# A nanobody against a DUF7352 protein from Rhodococcus ruber

An arginine on one of the target's strands marked the site, with further arginines nearby and an isoleucine on a neighbouring loop. The target was a DUF7352 domain-containing protein from Rhodococcus ruber, possibly a single domain of it, and the binder was a 112-residue nanobody. All structures and changes in binding described here came from computation, not experiment.

Target sequence: MTRRVLRCTIAIDDYNTVTLPDDAKIVHTAPCRIQPNERIDIWYETSSPTQRLWTRIHVEGTGHPIAESTTHIGTVVCPNGLVWHLYLDNDPEESR

Starting nanobody: EVQLVESGGGLVQAGGSLRLSCVASGIDLEYYSLAWYRQPPGNERDWVATIEQDITFYADSVKGRFTVSRDNAKNTLYLQMNSLEPEDTATYYCWDEDTDIWGQGTLVTVSS

Backbone model:
Amino acid sequence: MTRRVLRCTIAIDDYNTVTLPDDAKIVHTAPCRIQPNERIDIWYETSSPTQRLWTRIHVEGTGHPIAESTTHIGTVVCPNGLVWHLYLDNDPEESR
Amino acid sequence: EVQLVESGGGLVQAGGSLRLSCVASGIDLEYYSLAWYRQPPGNERDWVATIEQDITFYADSVKGRFTVSRDNAKNTLYLQMNSLEPEDTATYYCWDEDTDIWGQGTLVTVSS
Repeated sequence: MTRRVLRCTIAIDDYNTVTLPDDAKIVHTAPCRIQPNERIDIWYETSSPTQRLWTRIHVEGTGHPIAESTTHIGTVVCPNGLVWHLYLDNDPEESR
Repeated sequence: EVQLVESGGGLVQAGGSLRLSCVASGIDLEYYSLAWYRQPPGNERDWVATIEQDITFYADSVKGRFTVSRDNAKNTLYLQMNSLEPEDTATYYCWDEDTDIWGQGTLVTVSS
């Protein structure tokens, strides 16, 4: 199957639930091009974009506690000077 | 090949409503993010709304009046515009951030 990079966006909030392919590999995170102080873009590789799981992404400020069973996927510096650390829950749920 | 085709524009009185459509081909809207932009006469394009999966984002100037939605079966993005004001007069575009593809636009004119 053809591998490709796709993108999703999340709000800067304590955490977000999004669907990601079950084979998704996060490759980059950055402030959103449209609302760079309110949203974070996440790029991921997948070859199976339709087999999706509900996935939680935690958005934490520096010094805040990190939830157990999560993996760091990126840190972004927004134009307003705030820094956000993104963590992916290791135990996603099947979607659809 | 990604193509985006907007429709639904027209002339409407202030306080009125219109629904714009953007039919996409070459991408699957369920897994891609599209945005609505608008270009008022003599001005640059301004962001209006984005839908990501089921999460919506709006520019402050349109919150509470405009609603973005999609129909995945028709691969179509919608913009419901209510309580229209003359300042909403613009050519409205849908845009795919990932491929940087724009539609051709649909003109909305709001008369006072």

Numbering runs sequentially along each chain and follows no antibody scheme. Every swap was in the binder, and each variant was compared with the parent, the best design up to that point.

At the start, the binder's CDR1 lay against the target's Leu6, Thr50 and Arg52, and its CDR2 reached Cys8, Thr9, Ala11, Thr19 and Arg39. Framework Trp47 rested on the target's Ile34 and Gln35. In CDR3, Glu97 formed salt bridges with the target's Arg7 and Arg33, and Asp98 with Arg7.

## CDR1 and CDR2

The first variant was Y31F+A35V+D54Y. The binder's Tyr31 had rested on the target's Thr50 and Arg52, while Ala35 and Asp54 had no lasting contacts. The combination was predicted to bind better and became the parent. Phe31 added the target's Pro49 to its partners, Val35 reached Ile34, and Tyr54 had no steady partner in this model. Extra nonpolar contact may have helped, though no single swap could be credited.

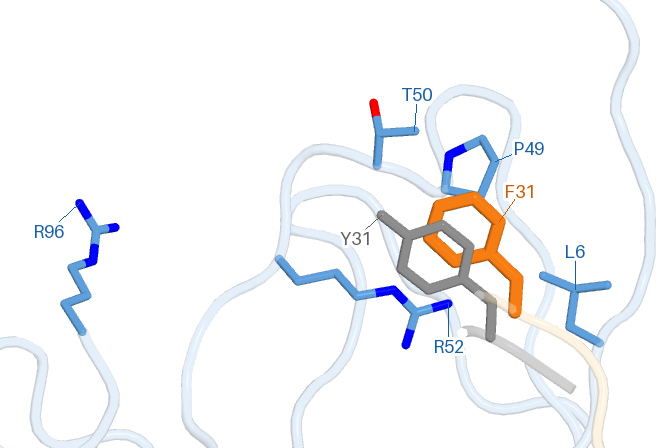
Y31F beside the target's Leu6, Pro49, Thr50 and Arg52, with the old side chain gray, the new one orange and target residues blue. Each close-up shows one of several predicted models, with close polar atoms joined by dashes; the description keeps to bonds found in a majority of the models.

Y32V+V35D+F57T changed binder residues that lay against the target's Leu6, Ile34, and Thr9 and Arg39, respectively. It was predicted to bind far worse, and the model could not place it reliably. Removing two rings and putting a charge beside an isoleucine were all plausible costs, but they could not be separated.

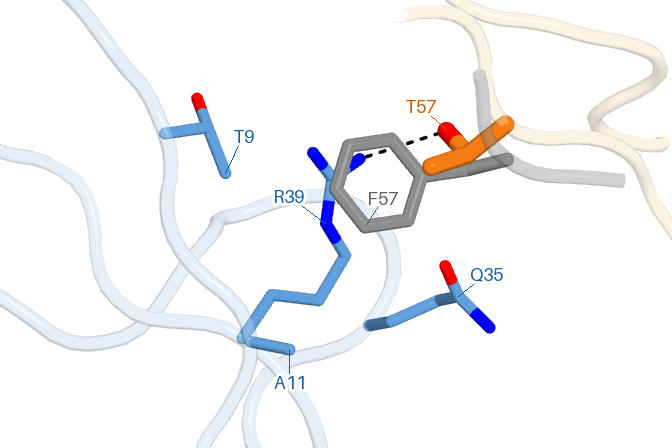
F57T with the target's Thr9, Ala11, Gln35 and Arg39.

T50S removed a methyl group from a CDR2 residue that only grazed the target's Ile34 and Arg39. The swap was predicted to be helpful and was carried forward. Ser50 grazed the same residues, and the binder's Phe57 lost its contact with Thr9. These contacts did not explain the gain.

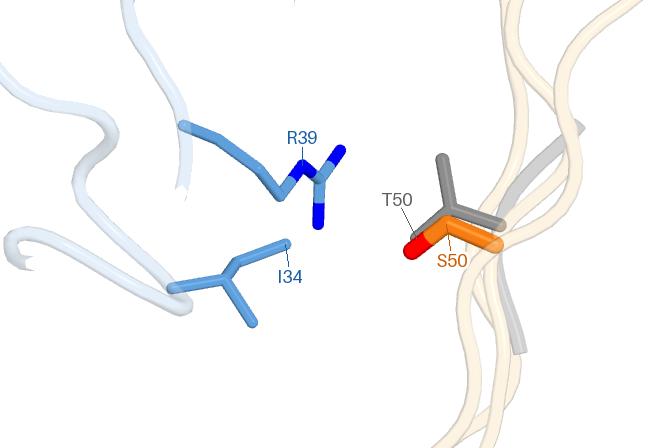
T50S near the target's Ile34 and Arg39.

## Around the target's Arg7 and Thr19

E97R reversed a charge in CDR3. Glu97 had paired with the target's Arg7 and Arg33 and lain against Arg33, while sitting close to the like charge of Asp41. The variant was inferior by the score. Arg97 formed a salt bridge with Asp41 and a hydrogen bond with Thr9, but it pressed against the positive Arg7, and the binder's Asp98 lost its bridge to Arg33. The new pairing apparently repaid only part of the cost of bringing positive charge among arginines.

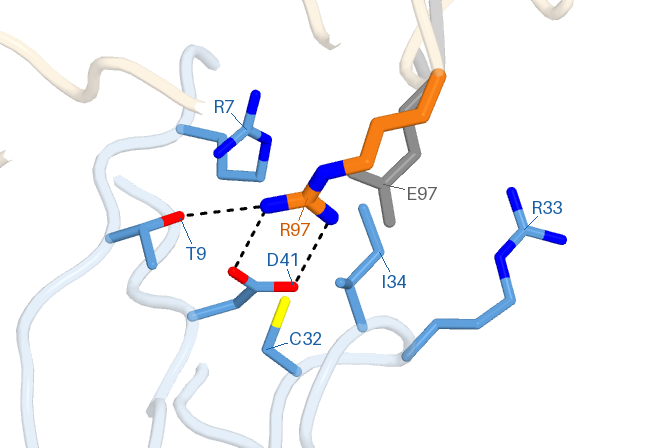
E97R among the target's Arg7, Thr9, Arg33, Ile34 and Asp41.

S33F put a ring in CDR1 where a serine had just brushed the target's Arg7. It was predicted to be harmless but no improvement, and the parent stood. Phe33 made equally little contact with Arg7, although the binder's Phe31 picked up Leu6. The position seemed to have room for bulk without offering much in return.

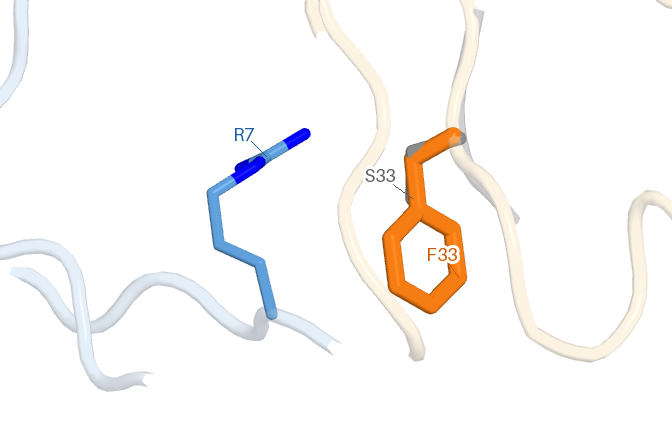
S33F next to the target's Arg7.

V35A+S50T+Q53R undid two earlier swaps and added an arginine to CDR2. Val35 had touched the target's Ile34, and Ser50 had skimmed Ile34 and Arg39. Gln53 had lain on Val18 and hydrogen-bonded to Thr19, including its backbone. The variant was far inferior by the score and had no dependable docked structure. Arg53 might have disturbed those bonds or been repelled by the target's Arg52, but the reversions could also have contributed.

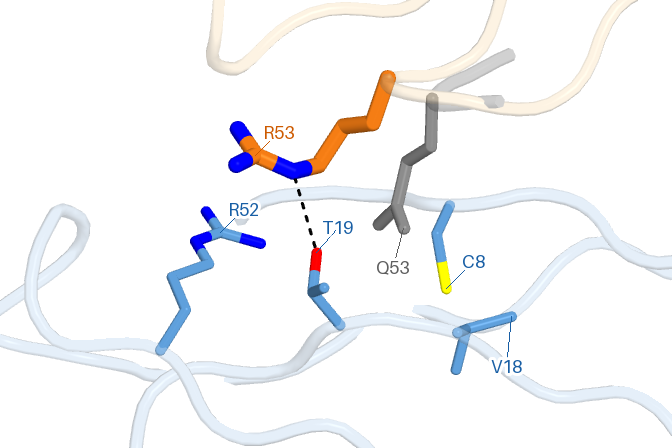
Q53R with the target's Cys8, Val18, Thr19 and Arg52.

## Aromatic contacts and CDR3

F57I replaced the CDR2 ring that lay against the target's Arg39 with a branched aliphatic side chain. It was predicted to be very harmful. Ile57 still touched Arg39, while the binder's Tyr54 gained Thr19 and Gln53 lost Val18. An aromatic face can lie flat against an arginine and attract its charge, which probably mattered more here than hydrophobicity alone.

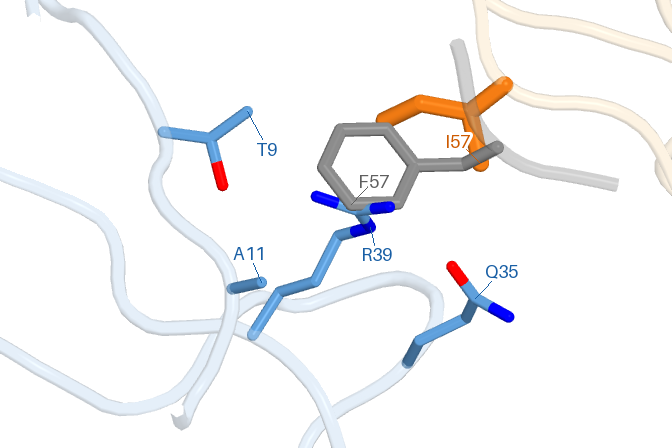
F57I beside the target's Thr9, Ala11, Gln35 and Arg39.

D98I exchanged the aspartate that bridged the target's Arg7 and Arg33 in the parent for a nonpolar residue. Predicted binding became far worse. Ile98 found no stable partner, and the binder's Tyr32 and Val35 came away from Leu6 and Ile34. New contacts from the binder's Ser33 to Arg7, Ile55 to Asn16 and Phe57 to Thr9 evidently did not make up for this. The missing negative charge was the likeliest cause.

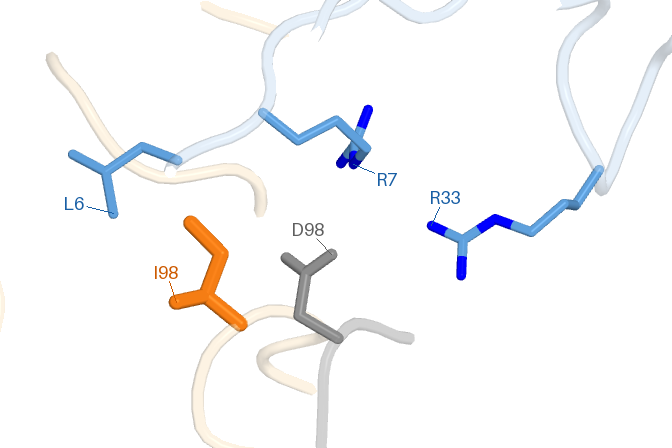
D98I with the target's Leu6, Arg7 and Arg33.

Y32F took the hydroxyl off the CDR1 ring resting on the target's Leu6. The score was about level, so Tyr32 stayed. Phe32 kept the contact with Leu6, suggesting that the ring did the work in this parent and the hydroxyl added little.

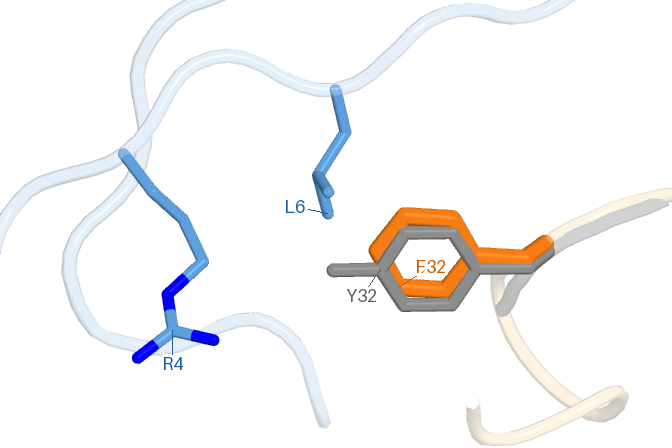
Y32F near the target's Arg4 and Leu6.

D98V placed a smaller branched residue where Asp98 had paired with the target's Arg7 and Arg33. It was predicted to be strongly harmful. Val98 held no contact, and the binder's Val35 again left Ile34, while Ile55 gained Asn16 and Phe57 gained Thr9. Since valine is close to aspartate in size, the result pointed to lost charge more than to excess bulk.

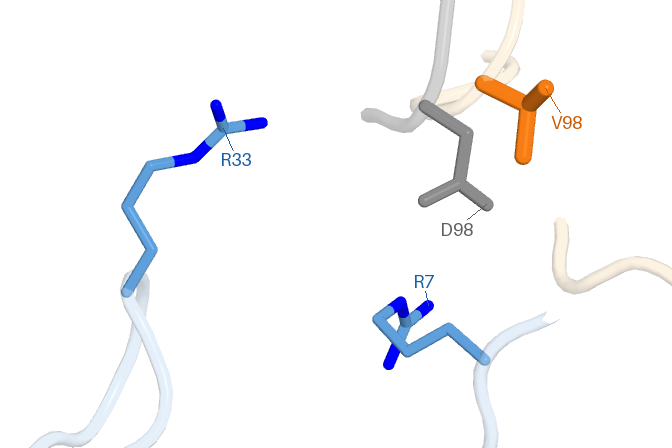
D98V facing the target's Arg7 and Arg33.

E97G removed the side chain that bridged the target's Arg7 and Arg33 and lay along Arg33. This variant was far inferior by the score. Gly97 made only a backbone hydrogen bond to Arg33. Any relief from the repulsion with the target's Asp41 seemed small beside the lost salt bridges and packing, and glycine may also have loosened the loop.

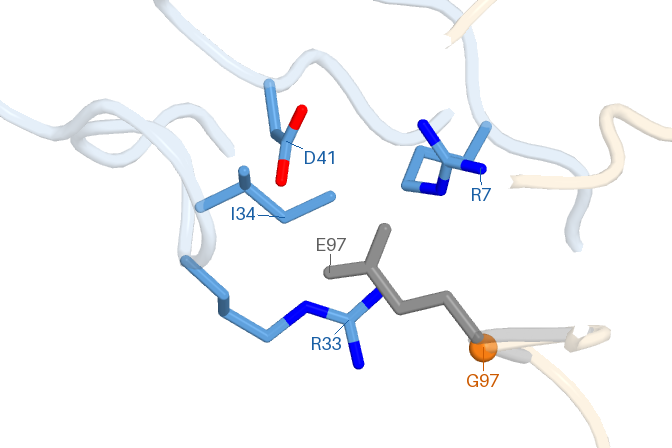
E97G with the target's Arg7, Arg33, Ile34 and Asp41.

E97T offered a short, neutral, polar side chain in place of the same glutamate and its bridges to the target's Arg7 and Arg33. It was predicted to bind far worse, with no trustworthy placement on the target. Threonine presumably lacked both the reach and the charge to stand in. Even arginine, which was long and found a charged partner, had fared less badly.

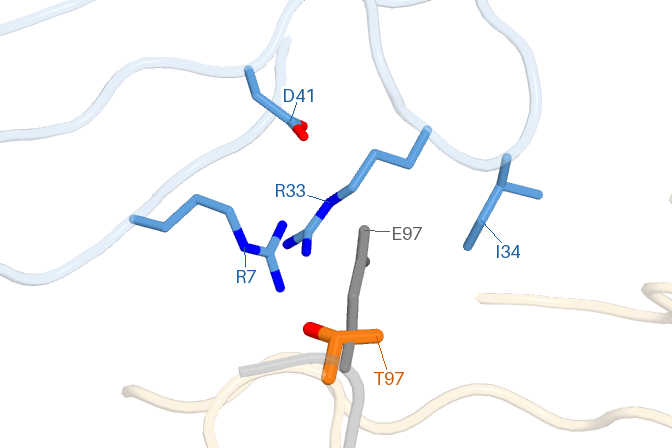
E97T, laid onto the parent's pose, with the target's Arg7, Arg33, Ile34 and Asp41.

## The acids of CDR2 and CDR3

E52Q+F57Y+D98G neutralized two acids and added a hydroxyl to a ring. In the parent, Glu52 paired with the target's Arg7 and lay on Thr9, Phe57 touched Arg39, and Asp98 bridged Arg7 and Arg33. The set was predicted to be very harmful, and its binding mode was left uncertain. Losing Asp98 might have been enough, given the earlier swaps there, so the variant said little about Gln52 or Tyr57.

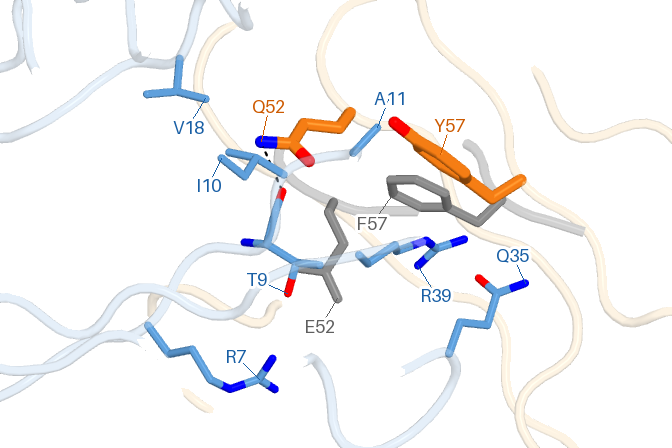
E52Q and F57Y with the target's Arg7, Thr9, Val18, Gln35 and Arg39.

E52L changed Glu52 alone, the residue that met the target's Arg7 and Thr9. The variant was far inferior by the score, and no convincing complex emerged. Leucine can form neither salt bridges nor side-chain hydrogen bonds, so it was probably a poor match for this polar stretch of strand.

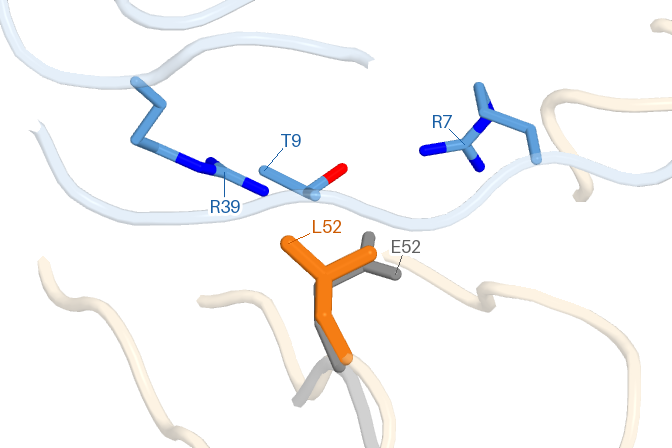
E52L, superimposed on the parent's pose, near the target's Arg7, Thr9 and Arg39.

D98L tried leucine, which branches at the same carbon as aspartate, in place of the bridges to the target's Arg7 and Arg33. It was predicted to bind far worse. Leu98 only brushed the target's Leu6, and the binder's Phe31 lost Pro49. Three differently shaped nonpolar residues had now done badly here, which strengthened the inference that the acid was what counted.

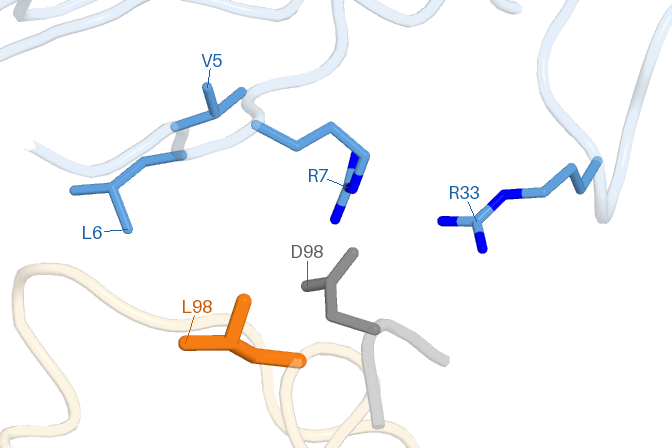
D98L with the target's Val5, Leu6, Arg7 and Arg33.

## The tip of CDR2 and its neighbours

Y54G+I55P+E97D altered the CDR2 turn and shortened a CDR3 acid. In this parent, the binder's Tyr54 lay on the target's Trp54, Ile55 grazed Asn16, and Glu97 paired with Arg7 and Arg33. The combination was predicted to be highly harmful. Asp97 kept the salt bridges, still near Asp41, but Gly54 had no steady contact and Pro55 merely skimmed Thr9. The binder's Gln53 lost Val18 and its hydrogen bonds to Thr19. Glycine and proline may have reshaped the turn, although a cost from the shorter acid could not be excluded.

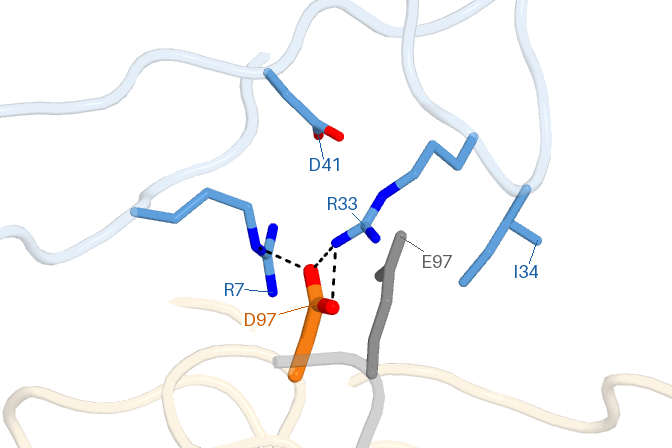
E97D among the target's Arg7, Arg33, Ile34 and Asp41.

F31Y+Y54R+F57Y changed three rings. Phe31 had touched the target's Pro49, Thr50 and Arg52, Tyr54 its Trp54, and Phe57 its Arg39. The variant was predicted to bind about as well as the parent and was not adopted. Tyr31 kept Thr50 and Arg52 but not Pro49, Arg54 had no lasting partner, and Tyr57 stayed on Arg39. Unless opposing effects cancelled, either ring served at 31 and 57, and the contact with the target's Trp54 was dispensable.

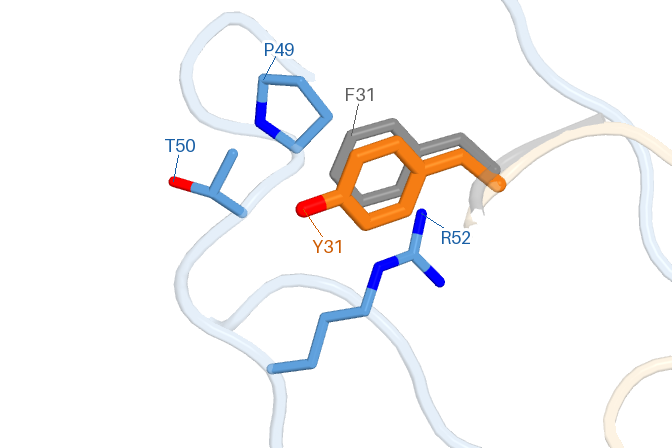
F31Y beside the target's Pro49, Thr50 and Arg52.

I55A trimmed a CDR2 side chain that had only fleeting contact with the target's Asn16. The variant was superior by the score and became the parent. Ala55 held no contact itself, but its neighbours changed partners. The binder's Glu52 gave up its bridge to Arg7, gaining contact with Cys8 and a hydrogen bond to the Thr9 backbone. Gln53 gained the target's Arg52 while losing Val18 and the bond to the Thr19 backbone. The smaller residue may have let the loop settle more favorably against the strand.

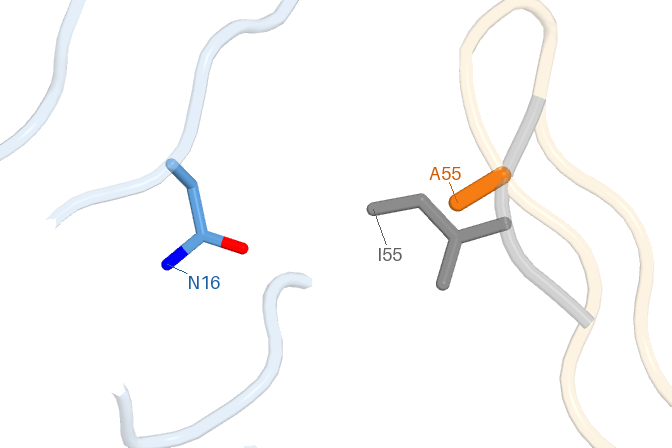
I55A near the target's Asn16.

## The resulting design

The best design carried Y31F+A35V+T50S+D54Y+I55A. It was predicted to bind far better than the starting nanobody, and its interface was modelled with confidence.

Final nanobody: EVQLVESGGGLVQAGGSLRLSCVASGIDLEFYSLVWYRQPPGNERDWVASIEQYATFYADSVKGRFTVSRDNAKNTLYLQMNSLEPEDTATYYCWDEDTDIWGQGTLVTVSS

In this model, the binder's Tyr54 lay against the target's Cys8, Val18 and Trp54 and hydrogen-bonded to the Thr9 backbone. Tyr32 also hydrogen-bonded to the target's Arg4, and the binder's Trp95 joined Val35 and Trp47 around Ile34.

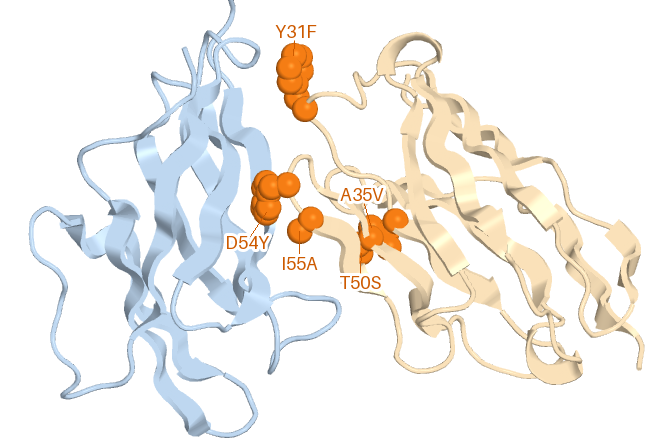
The whole final complex, with the target pale blue, the binder pale orange and side chains that differ from the start as orange spheres.

## What the target wanted

Above all, the predictions favored acids at binder positions 97 and 98, facing the target's Arg7 and Arg33. Glutamate at 97 was preferred to every lone replacement despite the nearby Asp41, and no nonpolar residue tried could replace Asp98. They also favored Glu52 over leucine along the target's Cys8 and Thr9, and an aromatic ring at 57 against Arg39, with tyrosine apparently acceptable.

Around that core, the best models had rings at binder positions 31 and 32, against the target's Pro49, Thr50 and Leu6. They had nonpolar side chains around Ile34 and Gln53 bonded to Thr19, though these were never varied alone. Small residues were favored at 50 and 55, serine and alanine respectively, while 33 and probably 54 were more permissive.

The predictions argued against removing or reversing the CDR3 charges, and against aliphatic residues at 52 or 57. Glycine and proline in the CDR2 turn, an acid at 35 and arginine at 53 also deserved caution, though each appeared only alongside other swaps.